# Designing a minibinder for a Bacteriovorax nuclease domain

How can a small protein grip a surface where positive charges, hydrophobic side chains and strand backbone lie side by side? Each calls for different chemistry, and burying a polar group costs it its bonds to water. Our target, the Phage-Barnase-EndoU-ColicinE5/D-RelE like nuclease 3 domain-containing protein of an unclassified Bacteriovorax, poses this problem. All structures and binding changes here are a computational model's predictions, not observations.

Target sequence: MKPTSLSEIKISPANIGIALITKLEIDLVHVNYGLDCNTKKYKGKARSNFSEVEIANIFSSLEGLFLNPTGKKDEYLYFAYKIKYLKKFHLLAFCIHKNSINTAGIITLYKIKN

Starting 77-residue binder: MLIYIWVDVIELEDDSWVVTVYDGRTRDIIAELAEVPSEEAALEYARETVRETLGVDIEIERHPDHDGYYHYRVYRQ

Co-folded model of the target and the binder:
Amino acid sequence: MKPTSLSEIKISPANIGIALITKLEIDLVHVNYGLDCNTKKYKGKARSNFSEVEIANIFSSLEGLFLNPTGKKDEYLYFAYKIKYLKKFHLLAFCIHKNSINTAGIITLYKIKN
Amino acid sequence: MLIYIWVDVIELEDDSWVVTVYDGRTRDIIAELAEVPSEEAALEYARETVRETLGVDIEIERHPDHDGYYHYRVYRQ
């Protein structure tokens, strides 16, 4: 099981309606592995192998869309959207802290069946 | 007043499922996104979480969205 790693990536500004995003925070282990729902530990086998650059490119495809939050909790606005990447739908989930509205925290990027 | 509970259920390529539950009107998150092993498990997770959080039992009605993916929508009296 790989250790958790959080990185920050500057991106070309992406206007998603409620915010202009200029930076991403990404935990690649969380994105590529998935958590066991019982133990809250990462699974032993990766489900995917996205790179930070690949995730940034996928996020940047949201530029110009007017995205409404799909959820809110505490001081975070949450977004979970189906997006098309390389001809396949993915579920991209990210959050924005109300006091740091130019940074999107990438939560998950799942490959959707069919 | 009726309360809309939205249950989003999505199947992943690796045969796992993800579920999230929120108030359809306010978008307050009732159940954070969770990975479960089946569609039935997703619906059970939603029912249990709503019972724990709001104290109500819900009936979940399948409501396909406009591009062929399914969202579950519920009403509470």

Each round makes swaps in the parent sequence, the best binder so far.

## Round 1

We begin with p.Glu13Asn. The binder's loop residue Glu13 salt-bridges target Lys88 and meets Lys111 through packing and backbone hydrogen bonding. The predicted affinity conferred by the swap falls far below the parent's. No reliable bound structure emerges; shorter, neutral asparagine presumably cannot replace the link to Lys88.

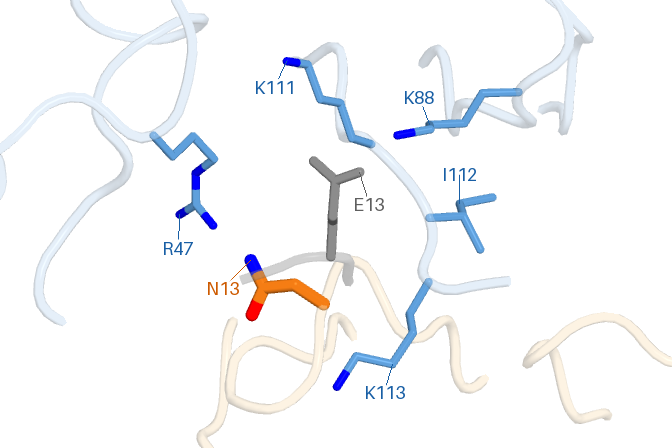
The p.Glu13Asn variant overlaid on the parent's pose near target Lys88 and Lys111, with the old side chain gray, the new one orange and target residues blue. Only one of the repeated predictions is pictured each time, with dashes for its possible hydrogen bonds; only those that persist from model to model count as bonds in the text.

## Round 2

In p.Ser16Asp/p.His66Asp, binder Ser16, on strand 2, hydrogen-bonds to target Arg47, while His66 has no lasting target contact. If these swaps are made, the binder is expected to bind better. Asp16 salt-bridges target Lys43 and Arg47, and Asp66 stays unengaged. Charge pairing is a plausible cause, though neither swap is tested alone. Both enter the parent sequence.

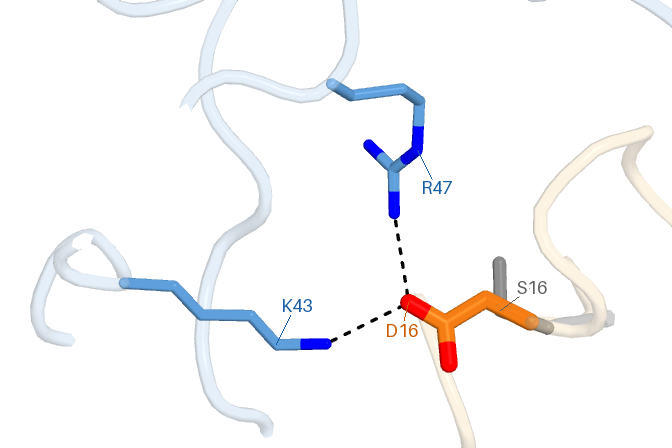
The p.Ser16Asp swap beside target Lys43 and Arg47.

## Round 3

Next comes p.Leu12Ile/p.Arg27Met. Binder Leu12, on strand 1, rests against target Arg47 and Tyr110; loop residue Arg27 hydrogen-bonds to the backbone of target Pro69 and pairs backbones with Lys72. With these swaps, the binder ranks below its parent in predicted affinity. Ile12 retains only Tyr110, Met27 trades the Pro69 bond for packing against Gly71, and binder Asp14 and Asp16 lose their bridges to Arg47. The polar losses may outweigh the new packing.

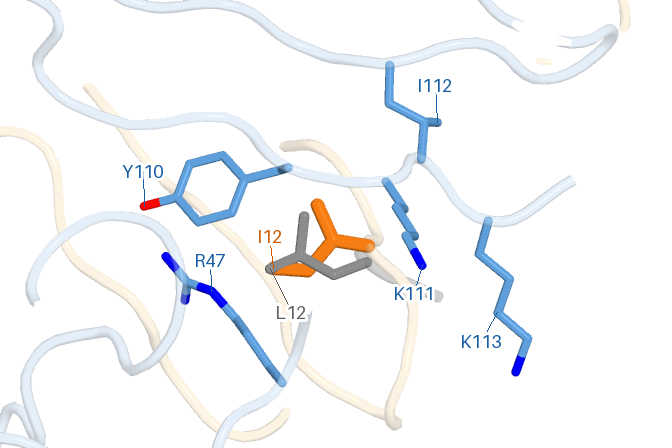
The p.Leu12Ile swap near target Arg47 and Tyr110.

## Round 4

The swap p.Asp67Trp replaces a binder loop residue that salt-bridges target Lys82. Relative to the parent, it is predicted to bind about the same. Trp67 hydrogen-bonds to Lys82 through its backbone instead, suggesting the bridge is dispensable. The parent stays.

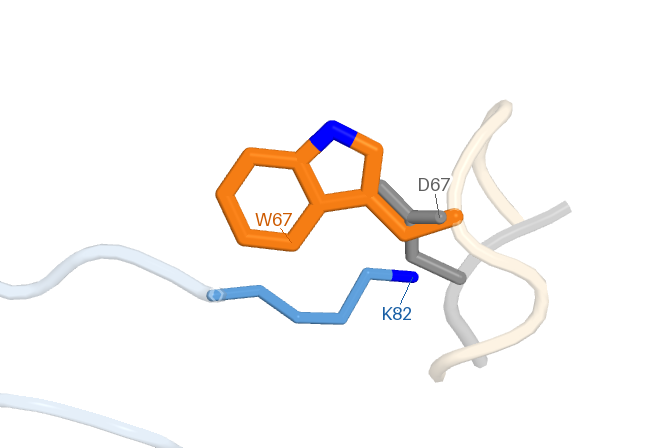
The p.Asp67Trp swap beside target Lys82.

## Round 5

Consider p.Tyr22Val/p.Ile29Glu. Binder Tyr22, on strand 2, touches target Gly71; loop residue Ile29 nestles against Gly71, Lys72, Lys73 and Tyr78 and pairs backbones with Lys72. The computed affinity trails the parent's. Both new residues merely graze the target, and binder positions 27 and 29 lose their backbone bonds to Lys72. Despite the nearby lysines, this spot may need hydrophobic packing more than charge.

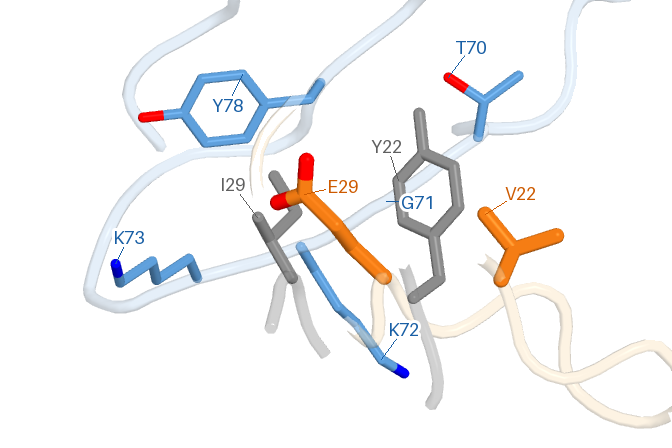
The p.Tyr22Val/p.Ile29Glu swaps near target Thr70, Gly71, Lys72, Lys73 and Tyr78.

## Round 6

In p.Glu13Tyr/p.Asp14Tyr, both binder residues are loop acids, bridging target Lys88 and Arg47 respectively. If these swaps are made, predicted binding is far worse. The model cannot place the binder with confidence, perhaps because bulky neutral rings replace neither salt bridge.

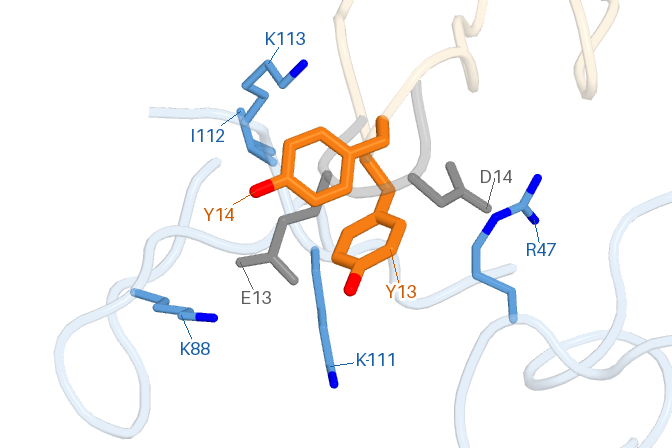
The p.Glu13Tyr/p.Asp14Tyr variant overlaid on the parent's pose near target Arg47, Lys88 and Lys111.

## Round 7

The swap p.Val18Phe enlarges a binder strand 2 residue lying against target Tyr110. With it, the binder is expected to rank below the parent. Phe18 contacts target Leu91, Ala93 and Thr108 instead, while binder Ile10 loses target Ile112. The ring may shift its neighbors out of a better fit.

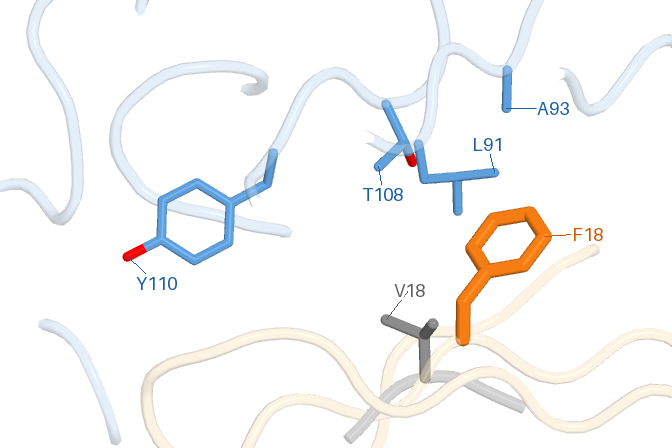
The p.Val18Phe swap among target Leu91, Ala93, Thr108 and Tyr110.

## Round 8

Now take p.Tyr22Asn/p.Glu35Asn. Binder Tyr22 touches target Gly71. Glu35, on strand 3, bridges target Arg47, hydrogen-bonds to Tyr110 and the Leu35 backbone, and lies against Gly34 and Tyr110. Relative to the parent, this variant is predicted to bind far worse. No dependable complex is found. Losing Glu35's network could explain this, although Asn22 may contribute.

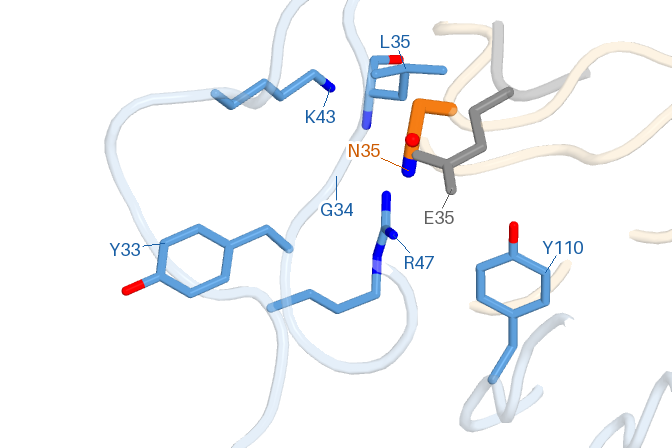
The p.Glu35Asn swap overlaid on the parent's pose near target Leu35, Arg47 and Tyr110.

## Round 9

The pair p.Arg27Gly/p.Ile29Val trims the binder loop that contacts target Pro69, Gly71 through Lys73, and Tyr78. Its modelled affinity trails the parent's. Backbone pairing with Lys72 survives, but the Pro69 bond, position 29's packing against Lys72 and the bridges from binder Asp14 and Asp16 to target Arg47 disappear. Smaller side chains may support the loop less well.

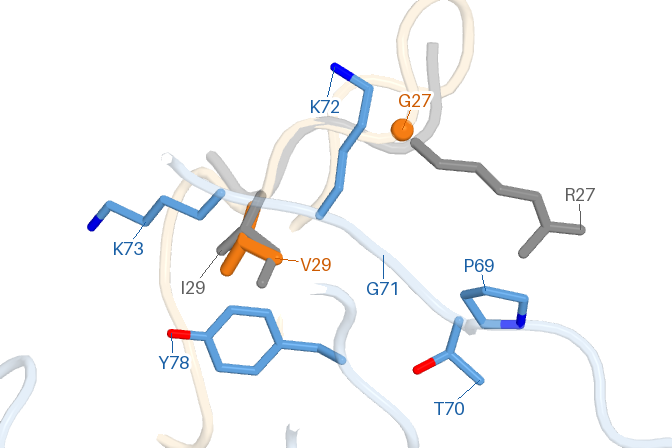
The p.Arg27Gly/p.Ile29Val swaps along target Pro69 through Lys73 and Tyr78.

## Round 10

In p.Asp16Glu/p.Arg27Leu, binder Asp16 bridges target Lys43 and Arg47, and Arg27 bonds to the Pro69 and Lys72 backbones. If these swaps are made, the binder is predicted to bind worse. Glu16 keeps only Lys43, while Leu27 leans on Pro69 and Gly71 and keeps the Lys72 pairing. Leucine's side chain cannot hydrogen-bond, and the longer acid may fit less well; either could be responsible.

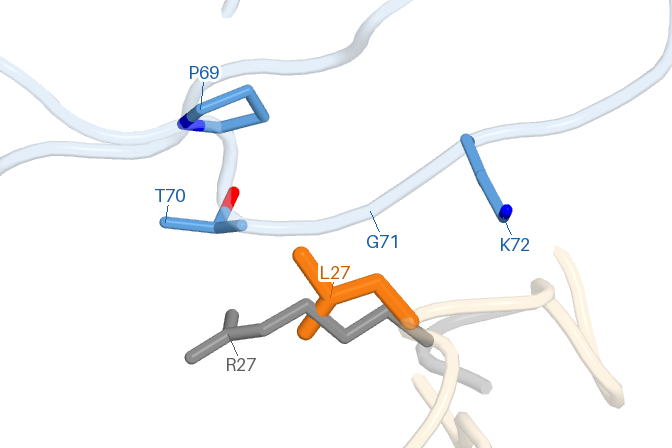
The p.Arg27Leu swap beside target Pro69, Gly71 and Lys72.

## Round 11

The pair p.Leu12Glu/p.Glu35Met changes binder residues that both contact target Arg47 and Tyr110, Leu12 by packing and Glu35 also by polar bonds. With it, the binder ranks far below the parent in computed affinity. Its placement becomes uncertain. Each position plausibly receives the wrong chemistry: charge against a ring, and a hydrophobe where an acid paired.

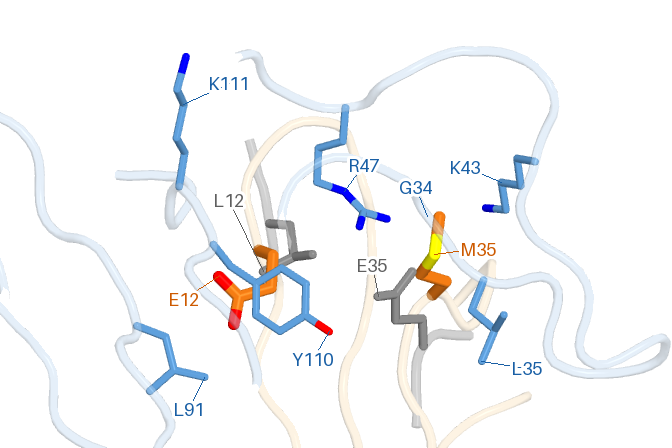
The p.Leu12Glu/p.Glu35Met variant overlaid on the parent's pose near target Arg47 and Tyr110.

## Round 12

Charges reverse in p.Arg27Asp/p.Glu32Arg. Binder Arg27 bonds to the target's Pro69 and Lys72 backbones, and Glu32, on strand 3, bridges target Lys73. Relative to the parent, the variant is expected to bind far worse. Asp27 loses Pro69, and Arg32 leaves Lys73 for Tyr78. Aspartate cannot donate a hydrogen bond as arginine does, and Lys73 may repel Arg32.

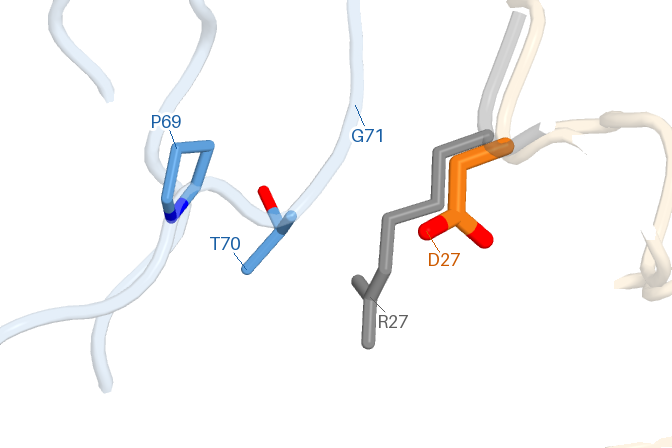
The p.Arg27Asp swap near target Pro69, Thr70 and Gly71.

## Round 13

The swaps p.Glu13Asp/p.Val18Leu alter binder residues contacting target Lys88 and Lys111, and Tyr110, respectively. Their predicted affinity lies far below the parent's. No convincing binding geometry results. Asp13 may be too short or Leu18 too large; conservative chemistry does not guarantee a fit.

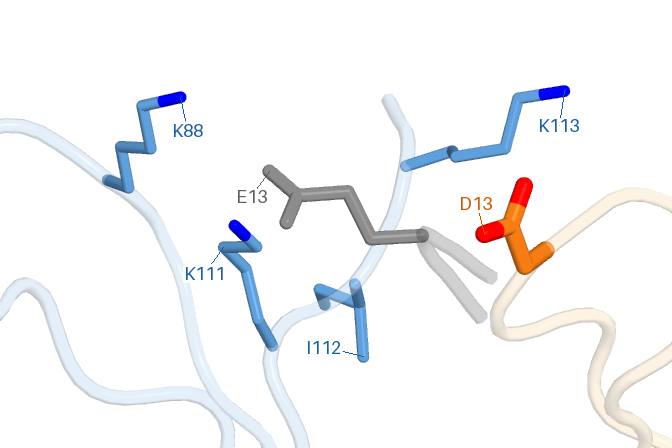
The p.Glu13Asp swap near target Lys88 and Lys111.

## Round 14

With p.Glu32Phe, we replace the binder acid that lies along target Lys73 and bridges it. If this swap is made, the binder is expected to bind better. Phe32 settles against target Thr70, Tyr78, Ala80, Ala93 and Ile107, and binder Leu33 gains target Leu91. Covering this largely hydrophobic patch apparently outweighs the lost salt bridge. Phe32 joins the parent sequence.

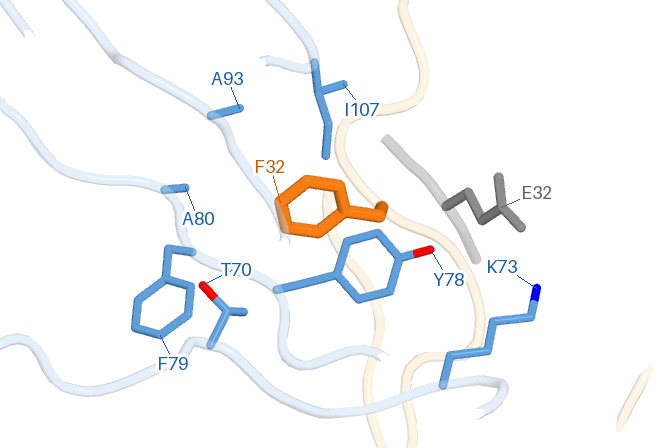
The p.Glu32Phe swap among target Thr70, Lys73, Tyr78, Ala80, Ala93 and Ile107.

## Round 15

In p.Asp15Gly/p.Tyr69Thr, binder Asp15, on strand 2, bridges target Lys113; Tyr69, on strand 5, touches target Lys82 and Leu91 and bonds to the Lys82 backbone. With these swaps, the binder is predicted to rank alongside the parent. Gly15 makes no lasting contact and Thr69 only brushes Lys82, so the old contacts seem to add little. Neither swap is kept.

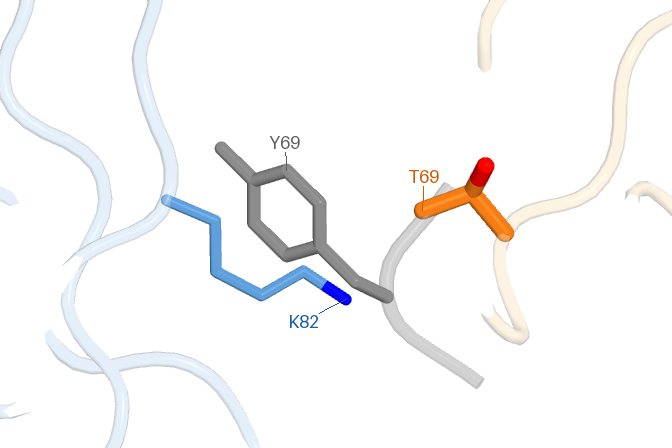
The p.Tyr69Thr swap near target Lys82, with the old binder overlaid on the new pose.

## Round 16

Next is p.Ile3Leu/p.Tyr22Val. Binder loop residue Ile3 has no stable target contact, and Tyr22 now touches target Thr70. Relative to the parent, the variant is predicted to bind better. Leu3 remains unengaged, Val22 skims Thr70, and binder Phe32 adds target Phe79. These small changes do not clearly explain the gain. Both swaps are kept, and Val22's presence here points to Glu29 as round 5's likelier problem, although the parents differ.

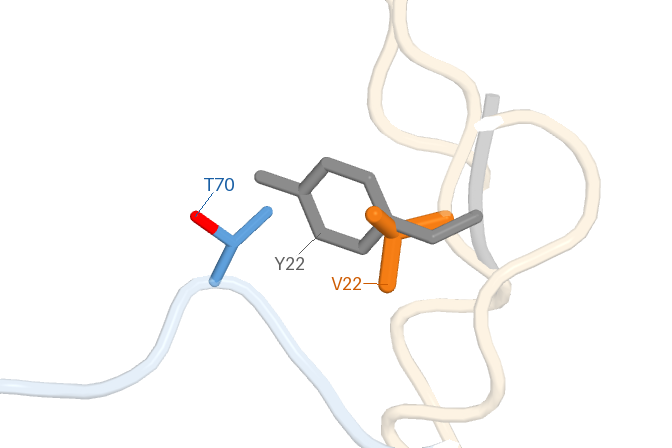
The p.Tyr22Val swap beside target Thr70.

## Round 17

The pair p.Leu33Tyr/p.Glu35Arg alters binder strand 3, where Leu33 contacts target Leu91 and Tyr110, and Glu35 bonds to Arg47 and Tyr110. The computed affinity falls far short of the parent's. Tyr33 trades Tyr110 for Ala80, Arg35 merely rests on Tyr110, and binder Phe32 loses target Phe79 and Ala80. Crowding and repulsion from Arg47 may both contribute.

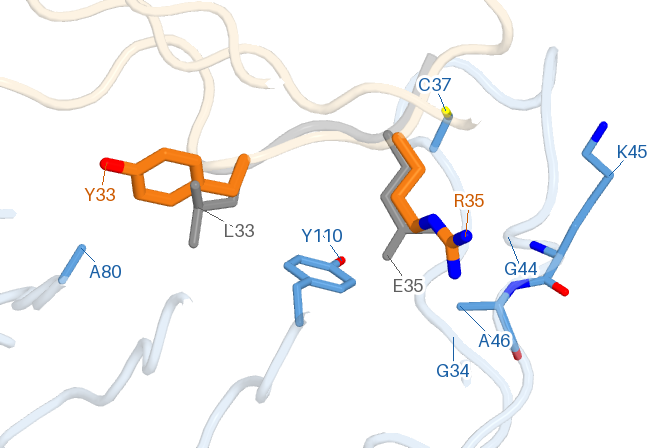
The p.Leu33Tyr/p.Glu35Arg swaps near target Ala80 and Tyr110.

## Round 18

The swap p.Leu12Trp enlarges the binder residue set against target Tyr110. If it is made, predicted binding is far worse. The model finds no trustworthy arrangement, suggesting that an indole ring is too big here.

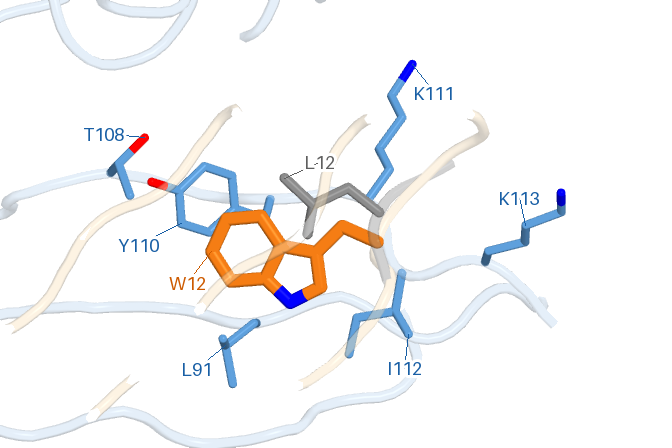
The p.Leu12Trp variant overlaid on the parent's pose near target Leu91 and Tyr110.

## What this target asks of a binder

The best design comes from round 16 and carries p.Ile3Leu/p.Ser16Asp/p.Tyr22Val/p.Glu32Phe/p.His66Asp. It is predicted to bind far better than the start, with a confidently modelled interface.

Final sequence: MLLYIWVDVIELEDDDWVVTVVDGRTRDIIAFLAEVPSEEAALEYARETVRETLGVDIEIERHPDDDGYYHYRVYRQ

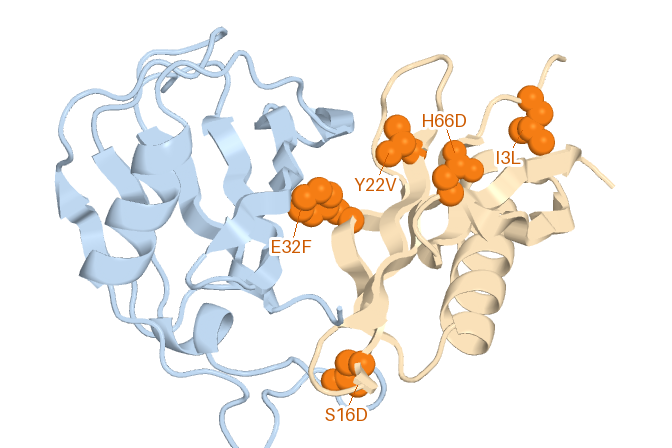
The final complex, with the target pale blue, the binder pale orange and side chains that differ from the start as orange spheres.

The predictions favor a hydrophobic center: binder Phe32 on the patch around target Tyr78 and Ile107, with modestly sized Leu12, Val18 and Leu33 against target Tyr110. Backbone pairing flanks it, joining binder Glu11 and Glu13 to target Lys113 and Lys111, and binder Arg27 and Ile29 to target Lys72. Position 27 appears to prefer arginine's hydrogen-bond donors, and position 29 a hydrophobe of isoleucine's size.

They also favor well-placed acids: binder Glu13 toward target Lys88, Asp16 toward Lys43, and Glu35 toward Arg47 and Tyr110. Binder positions 15, 67 and 69 look tolerant. Evidence for positions 16, 27, 29, 33 and 35 comes only from paired swaps, so it is less certain.

On these predictions, avoid shortening or neutralizing binder Glu13, removing the acid at 35, placing charge at 12 or 29, and putting large rings at 12 or 18.